The binder covers a patch of strands and loops on a phytocyanin domain-containing protein from Nelumbo nucifera, where hydrophobic side chains lie beside exposed backbone.

Target: MAKTQIYLFLFAVMGCILMSPSSSTFIHVVGGSFGWGIPDNTTFYQDWAKPRTFGVGDKLVFLYRTGVHDVLEVSQKDFKACTQNNVTAMHFAGPTILELTEPGDHYYYCGVGAHCEAGQKLKITVCNKLGSSGHHSHN

Starting binder: RRRRRRDDDDEEEEISEPEAPDLEDLYQDNVSFDEVYSAVPSGFSKDDLIALFRGYYRNNPDAGPDDFIAFLRSLA

Predicted structure:
């Protein structure tokens, strides 16, 4: 029953606007218990992301061993093509913990070998949070 | 005759013991669970904590509970 209430709550908050519980920030574990790796199917990370709401001030946790994977932040064009023409940030130490500081679409993939092409890639849409984000700062 | 392999080794020498139990196994040791729970920063759901535990341990199989607690604290 309690988990059902939690799931209904998460399910009902598809909009970017109303999902600010009184807590400040959420921490999202990318891929859940699977973590950050080569998935069995190319939709795995999109399916993980789809029921979630991401807001400014939230954190993403990419769980992997250093040297096995990485996390590149890229443009939409590079995300679709698994290319590295306009990489905005590179993270090579696992686990990688990122704070979401800008609203809008954000694109990540693993730049190791053909991992991106195999589906190790994630797109999220980050919303502005109301309320407590006034305390947070970023650079 | 003893074509039998020794009764040692293969499994007993798996010393790192897959220490990737479910979070429910961690709950059986309430001291460890209380320390884990008190280290959790705000903003985690219980499902996300379970996912974090399993994913961390899969990628750090030699880690102990104190290592996970330190990792949780670093997320704050």
């Amino acid at each position: 029953m309690a988990k059902t209430q939690i799931y209904l709550f998460l399910f009902a908050v598809m909009g970017c606007i109303l999902m600010s519980p009184s807590s400040s920030t959420f921490i999202h574990v990318v891929g859940g218990s699977f973590g950050w790796g080569i998935p069995d199917n190319t939709t795995f990370y999109q399916d993980w992301a789809k029921p979630r709401t991401f807001g400014v001030g939230d954190k993403l946790v990419f769980l992997y061993r250093t040297g096995v994977h990485d996390v590149l932040e890229v443009s939409q064009k590079d995300f679709k093509a698994c290319t590295q023409n306009n990489v905005t940030a590179m993270h090579f130490a696992g686990p990688t913990i990122l704070e979401l500081t800008e609203p809008g679409d954000h694109y990540y993939y693993c730049g190791v070998g053909a991992h991106c092409e195999a589906g190790q890639k994630l797109k999220i849409t980050v919303c502005n949070k109301l309320g407590s984000s006034g305390h947070h700062s970023h650079n | 005759r003893r074509r039998r392999r020794r009764d040692d080794d293969d499994e007993e020498e798996e010393i790192s013991e897959p220490e990737a139990p479910d979070l429910e196994d961690l709950y059986q040791d309430n001291v460890s669970f209380d320390e884990v729970y008190s280290a959790v920063p705000s903003g985690f759901s219980k499902d996300d904590l379970i996912a974090l535990f399993r994913g961390y341990y899969r990628n750090n199989p030699d880690a102990g509970p104190d290592d996970f607690i330190a990792f949780l604290r670093s997320l704050a």

At the outset, the binder's second helix lies across the target's Val29, Leu63 and neighboring loops. The loop before that helix meets target Ile27, and the third helix reaches target Pro95 and Ile97.

All structures and outcomes here come from prediction, not measurement. Each variant is compared with the baseline, the best design so far. Mutations are in the binder, and the residues they contact belong to the target.

## Variant 1

What happens with alanine 51 to lysine and asparagine 59 to aspartate? Ala51 rests on Gly32, while Asn59 hydrogen-bonds to Leu63's backbone and contacts Tyr64 and Arg65.

Result: The variant is expected to be a weaker binder. No reliable pose emerges, leaving the role of either new charge unclear.

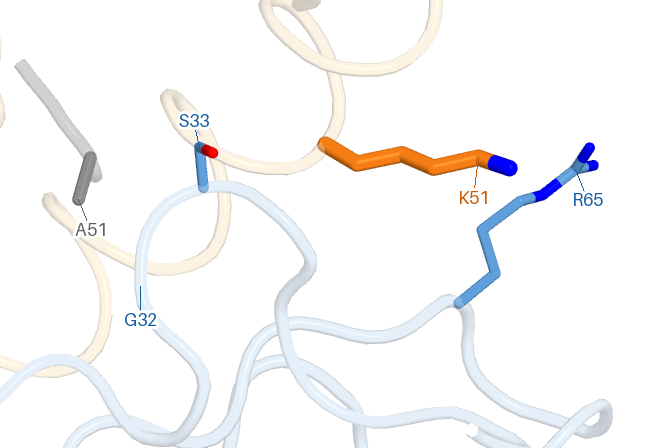
Alanine 51 to lysine, overlaid on the baseline pose near Gly32 and Ser33, with the old side chain gray, the new orange and target residues blue. Dashes in these pictures mark polar contacts in a single prediction; a bond that most other predictions lack is treated as absent in the text.

## Variant 2

How do leucine 52 to glutamine and alanine 76 to phenylalanine fare? Leu52 sits against Val29 and Leu63, and Ala76's backbone hydrogen-bonds to Lys59.

Result: A weaker binder is expected, with uncertain placement. Polar glutamine may suit Leu52's hydrophobic neighbors poorly.

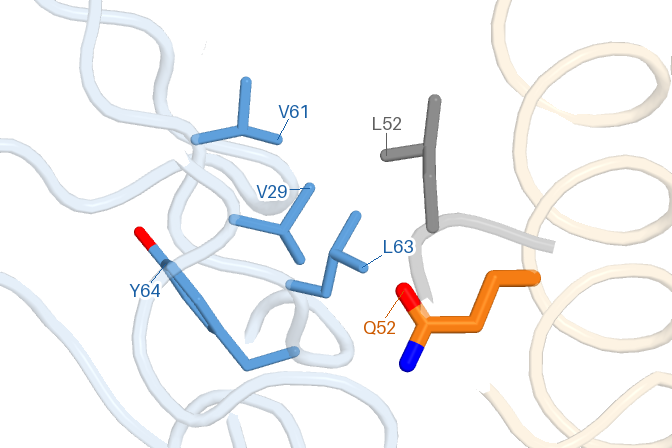
Leucine 52 to glutamine, overlaid on the baseline pose near Val29 and Leu63.

## Variant 3

What about alanine 51 to asparagine with alanine 76 to glutamate? These alanines meet Gly32 and Lys59, respectively.

Result: This too is expected to bind more weakly. Without a dependable pose, the cause stays open.

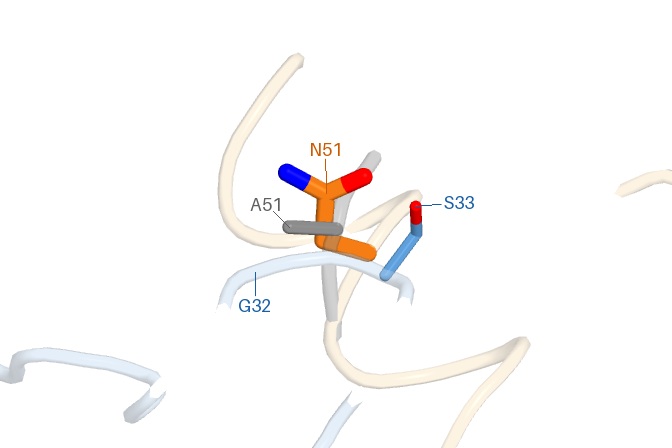
Alanine 51 to asparagine, near Gly32 and Ser33.

## Variant 4

What follows from leucine 52 to arginine and arginine 54 to lysine? Leu52 contacts Val29 and Leu63, and Arg54 leans on Ser33.

Result: Expected binding weakens, and the model cannot place the binder reliably. Burying a charge at 52 is a plausible cost.

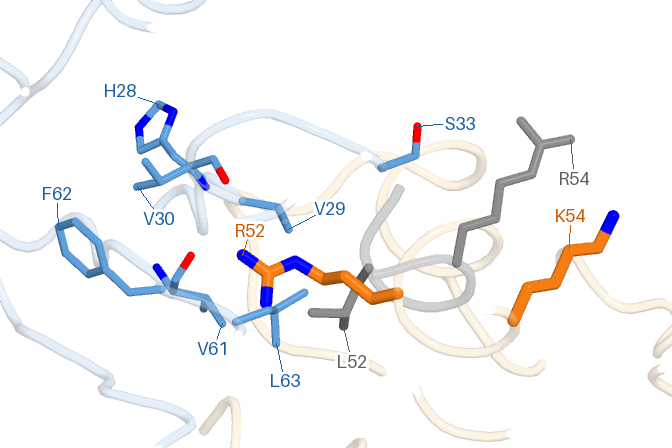
Leucine 52 to arginine and arginine 54 to lysine, overlaid on the baseline pose near Val29, Ser33 and Leu63.

## Variant 5

How do proline 41 to isoleucine and arginine 58 to alanine compare? Pro41 touches Ile27, while Arg58 hydrogen-bonds to Ser33's backbone and lies against Phe34.

Result: The pair is expected to make a weaker binder, again without a trustworthy pose. Alanine cannot supply arginine's side-chain hydrogen bond, which may contribute.

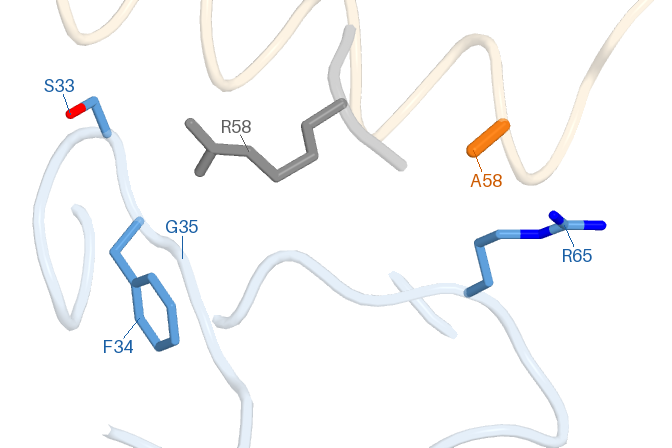
Arginine 58 to alanine, overlaid on the baseline pose near Ser33 and Phe34.

## Variant 6

What do aspartate 7 to arginine and asparagine 60 to tyrosine do? Neither original loop residue contacts the target consistently.

Result: A much stronger binder is expected, and it becomes the baseline. Tyr60 hydrogen-bonds to the backbones of Tyr64 and Gly94 and rests on Pro95. Arg7 finds no lasting partner, so the likelier contributor is tyrosine, whose ring suits proline and whose hydroxyl can reach exposed backbone.

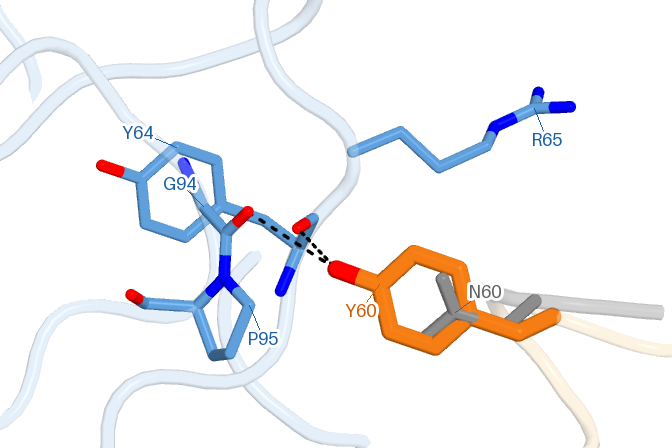
Asparagine 60 to tyrosine, with Tyr64, Gly94 and Pro95.

## Variant 7

What comes of glycine 43 to leucine and asparagine 59 to valine? Gly43 forms a backbone hydrogen bond with Ile27, and Asn59 now contacts Tyr64.

Result: Binding is expected to weaken. Val59 nestles against Leu63, Tyr64 and Arg65, but Leu43 only grazes Phe26 and Ile27. The lost backbone pairing may be the cost.

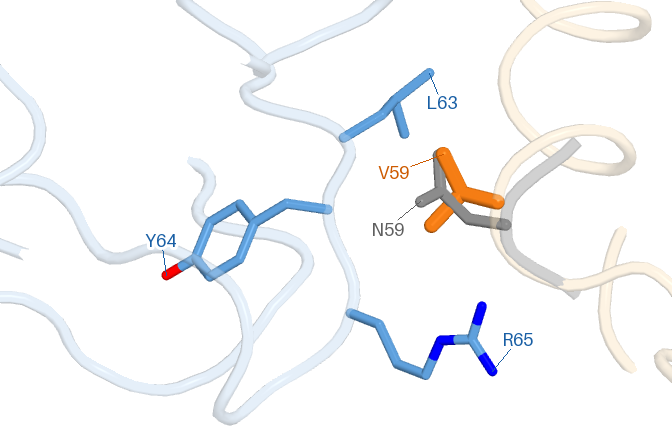
Asparagine 59 to valine, with Leu63, Tyr64 and Arg65.

## Variant 8

What about arginine 58 to methionine and leucine 75 to glutamine? Arg58 contacts Phe34 and hydrogen-bonds to its backbone. Leu75 touches Ile97, its backbone bonding to Lys59.

Result: This is expected to be a much weaker binder. Gln75 keeps leucine's contacts, but Met58 moves to Tyr64 and Arg65. The binder shifts, losing the Ile27 backbone pairing and its salt bridge from Asp48 to target Arg52. Arg58 may have helped anchor the pose.

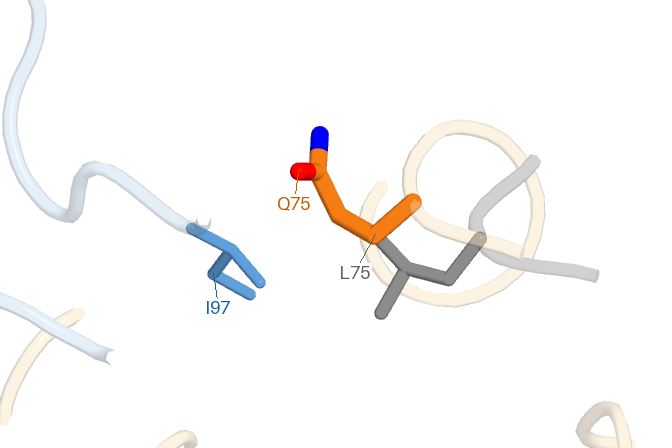
Leucine 75 to glutamine beside Ile97, with the old binder overlaid on the new pose.

## Variant 9

How does asparagine 59 to valine fare alongside phenylalanine 44 to isoleucine? Asn59 touches Tyr64, and Phe44 touches Ile27.

Result: The variant is expected to be a stronger binder, and both mutations carry forward. Ile44 keeps the Ile27 contact. Val59 fits against Leu63, Tyr64 and Arg65, its backbone hydrogen-bonding to Arg65. Valine's hydrophobic branch seems at home here, which points to Leu43 as the liability in variant 7.

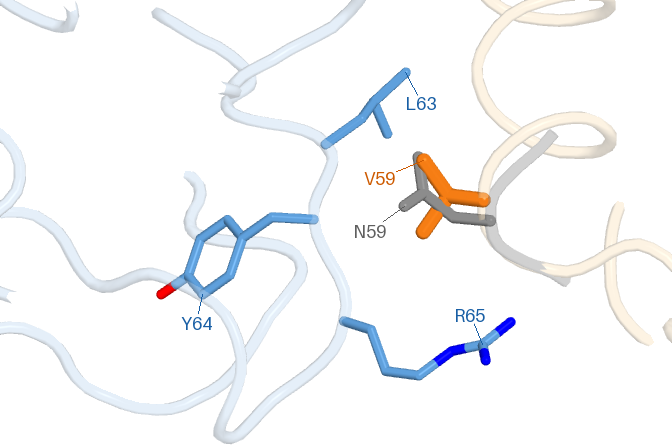
Asparagine 59 to valine, beside Leu63, Tyr64 and Arg65.

## Variant 10

What happens with arginine 1 to glutamine and arginine 54 to leucine? Arg1 has no regular partner, and Arg54 now only brushes Ser33.

Result: Expected binding strengthens, giving a new baseline. Gln1 stays free while Leu54 settles on Ser33. The pose shifts, bringing the binder's Asp48 and Ala51 against Val29, with Asp48 hydrogen-bonding to its backbone. A shorter, neutral residue at 54 may let the helix sit closer.

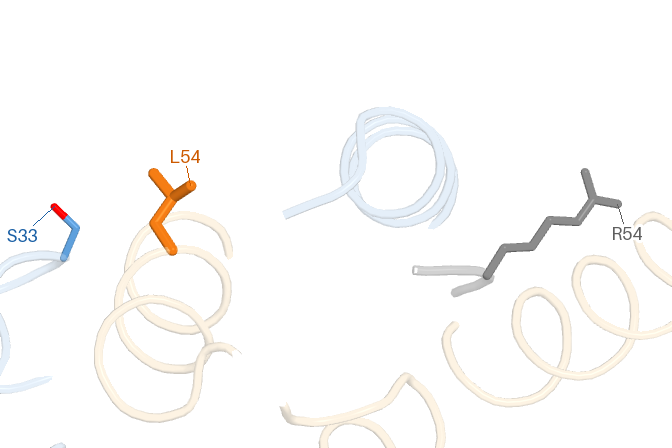
Arginine 54 to leucine beside Ser33, with the old binder overlaid on the new pose.

## Variant 11

How do aspartate 48 to methionine and phenylalanine 71 to threonine fare? Asp48 engages Val29 and forms the Arg52 salt bridge. Phe71 covers Val61, Leu63, Pro95 and Ile97.

Result: A weaker binder is expected. Met48 contacts His28 and Val29 but gives up aspartate's polar bonds, while little Thr71 hardly reaches Pro95 and Ile97. Either loss could matter.

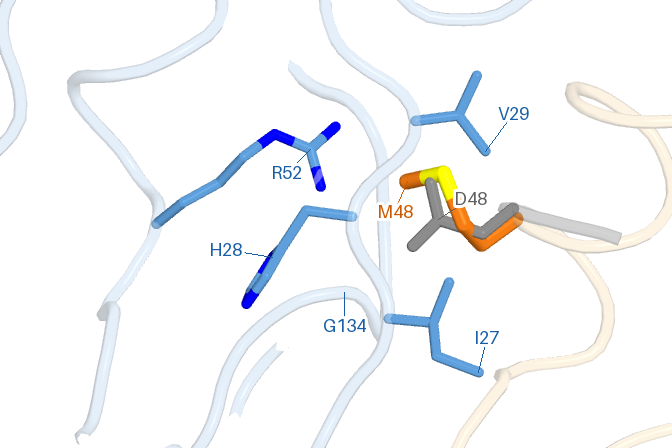
Aspartate 48 to methionine, near His28, Val29 and Arg52.

## Variant 12

What do glycine 43 to arginine and isoleucine 50 to methionine do? Gly43 pairs with Ile27's backbone, and Ile50 has no persistent contact.

Result: Expected binding is about the same, so the baseline stays. In a shifted pose, Arg43 pairs with the backbones of Phe26 and Ile27, and Met50 reaches Met14 and Ile17. Position 43 can apparently accept a long side chain.

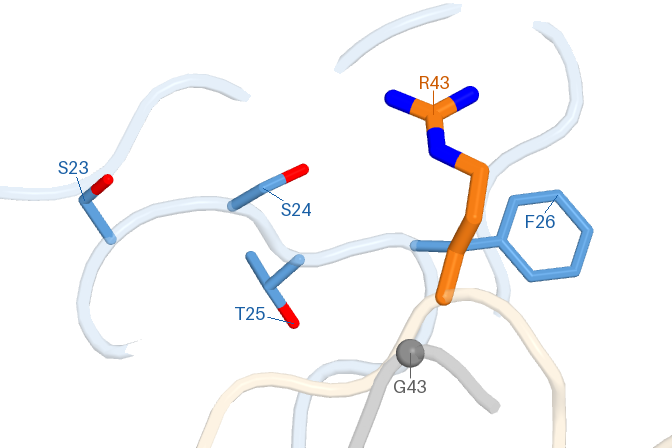
Glycine 43 to arginine, near Thr25 and Phe26.

## Variant 13

What about valine 40 to alanine and leucine 75 to tyrosine? Val40 makes no regular contact, while Leu75 meets Ile97 and Lys59.

Result: The pair is expected to give a far weaker binder. Tyr75 adds contacts with Ile27 and Val61, but the binder moves and its Asp48 and Ala51 leave Val29. The bulky ring may disturb how the second helix sits.

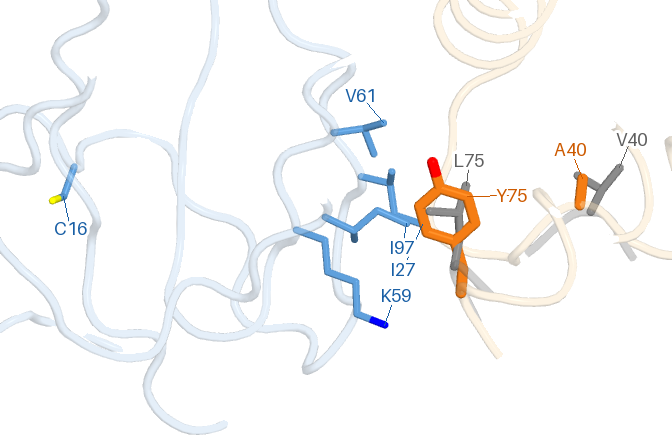
Leucine 75 to tyrosine and valine 40 to alanine, with Ile27, Val61 and Ile97.

## Variant 14

What follows from serine 42 to threonine and leucine 52 to tyrosine? Ser42 skims Ser23 and Ile27, and Leu52 sits on Val29 and Leu63.

Result: Binding is expected to be much weaker. Thr42 grazes Thr25, while Tyr52 keeps Val29 and hydrogen-bonds to Ile27's backbone but loses Leu63. The binder's Asp48 and Ala51 again leave Val29, suggesting tyrosine fits this hydrophobic spot poorly.

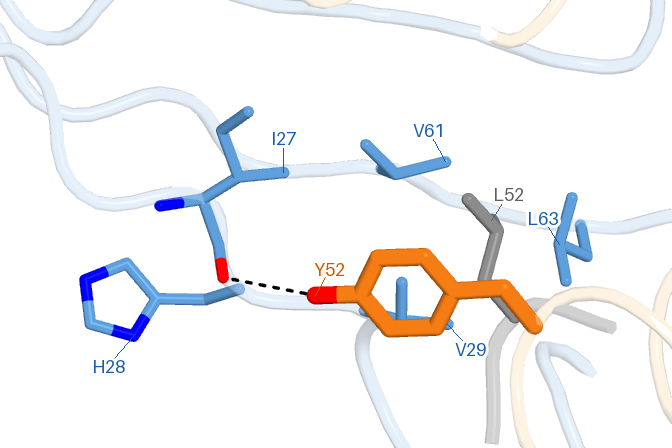
Leucine 52 to tyrosine, among Ile27, Val29 and Leu63.

## Variant 15

How do phenylalanine 33 to tyrosine and phenylalanine 71 to histidine compare? Phe33 brushes Ala12, and Phe71 spans Val61, Leu63, Pro95 and Ile97.

Result: The variant is expected to bind about as well, and is not kept. His71 retains only Pro95, while Tyr33 meets Ala12, Gly15 and Cys16 in a shifted pose. Gains there may offset the loss.

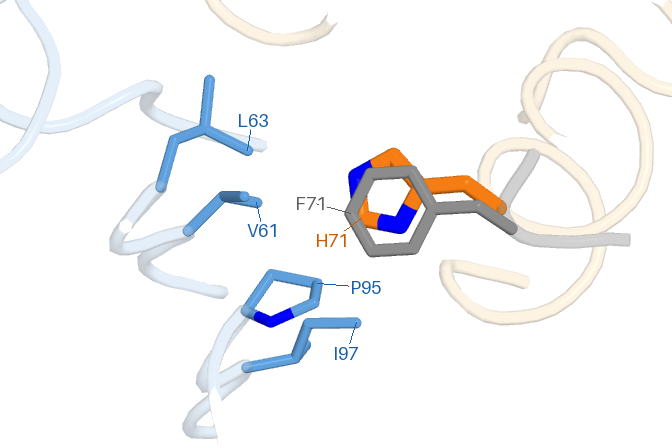
Phenylalanine 71 to histidine, near Val61, Leu63, Pro95 and Ile97.

## Variant 16

What comes of alanine 51 to glycine and serine 74 to aspartate? Ala51 rests on Val29 and Gly32, and Ser74 grazes Ile97.

Result: Little change in binding is expected, and the baseline holds. Gly51 touches its neighbors only lightly, as does Asp74. Alanine's methyl seems dispensable, though new contacts from binder Phe33 may compensate.

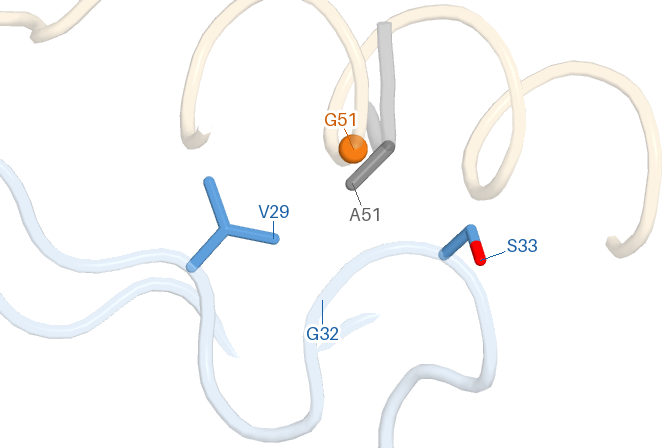
Alanine 51 to glycine, near Val29, Gly32 and Ser33.

## Variant 17

What happens with glycine 43 to methionine and phenylalanine 68 to threonine? Gly43 pairs with Ile27, and Phe68 has no consistent target partner.

Result: A far weaker binder is expected. Met43 keeps the pairing and touches Ser24, Thr68 meets Phe9, and binder Pro41 slips off Ile27. These contacts hardly explain the drop, though Phe68 might support the binder's own fold.

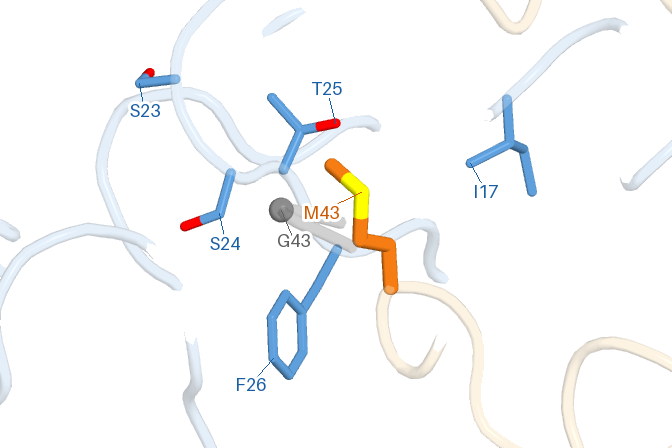
Glycine 43 to methionine near Ser24 and Phe26, with the old binder overlaid on the new pose.

## What this target wants

The best design is variant 10, which includes the mutations of variants 6 and 9. It is expected to be a much stronger binder than the start, with a confidently modelled interface.

Final binder: QRRRRRRDDDEEEEISEPEAPDLEDLYQDNVSFDEVYSAVPSGISKDDLIALFLGYYRVYPDAGPDDFIAFLRSLA

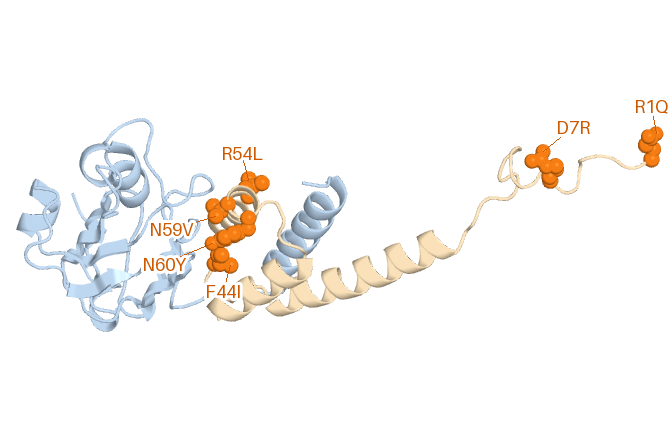
The final complex, with the target pale blue, the binder pale orange and changed side chains as orange spheres.

Because mutations came in pairs, preferences at single positions are inferences. The predictions favor moderately sized hydrophobic residues on the target's strands: the binder's Ile44 on Ile27, Leu52 on Val29 and Leu63, and Leu75 on Ile97. A ring at 71 covers Pro95. Along the target's loops, they favor Leu54, Val59 and especially Tyr60, which combines packing with backbone hydrogen bonds.

They also favor keeping the binder's polar anchors: Asp48 for target Arg52, Arg58 for the backbone of target Ser33 and Phe34, and the backbone pairing at 43. Position 51 does best small. The changes to avoid are polar, charged or bulky replacements for Leu52, glutamine or tyrosine at 75, and removal of Arg58.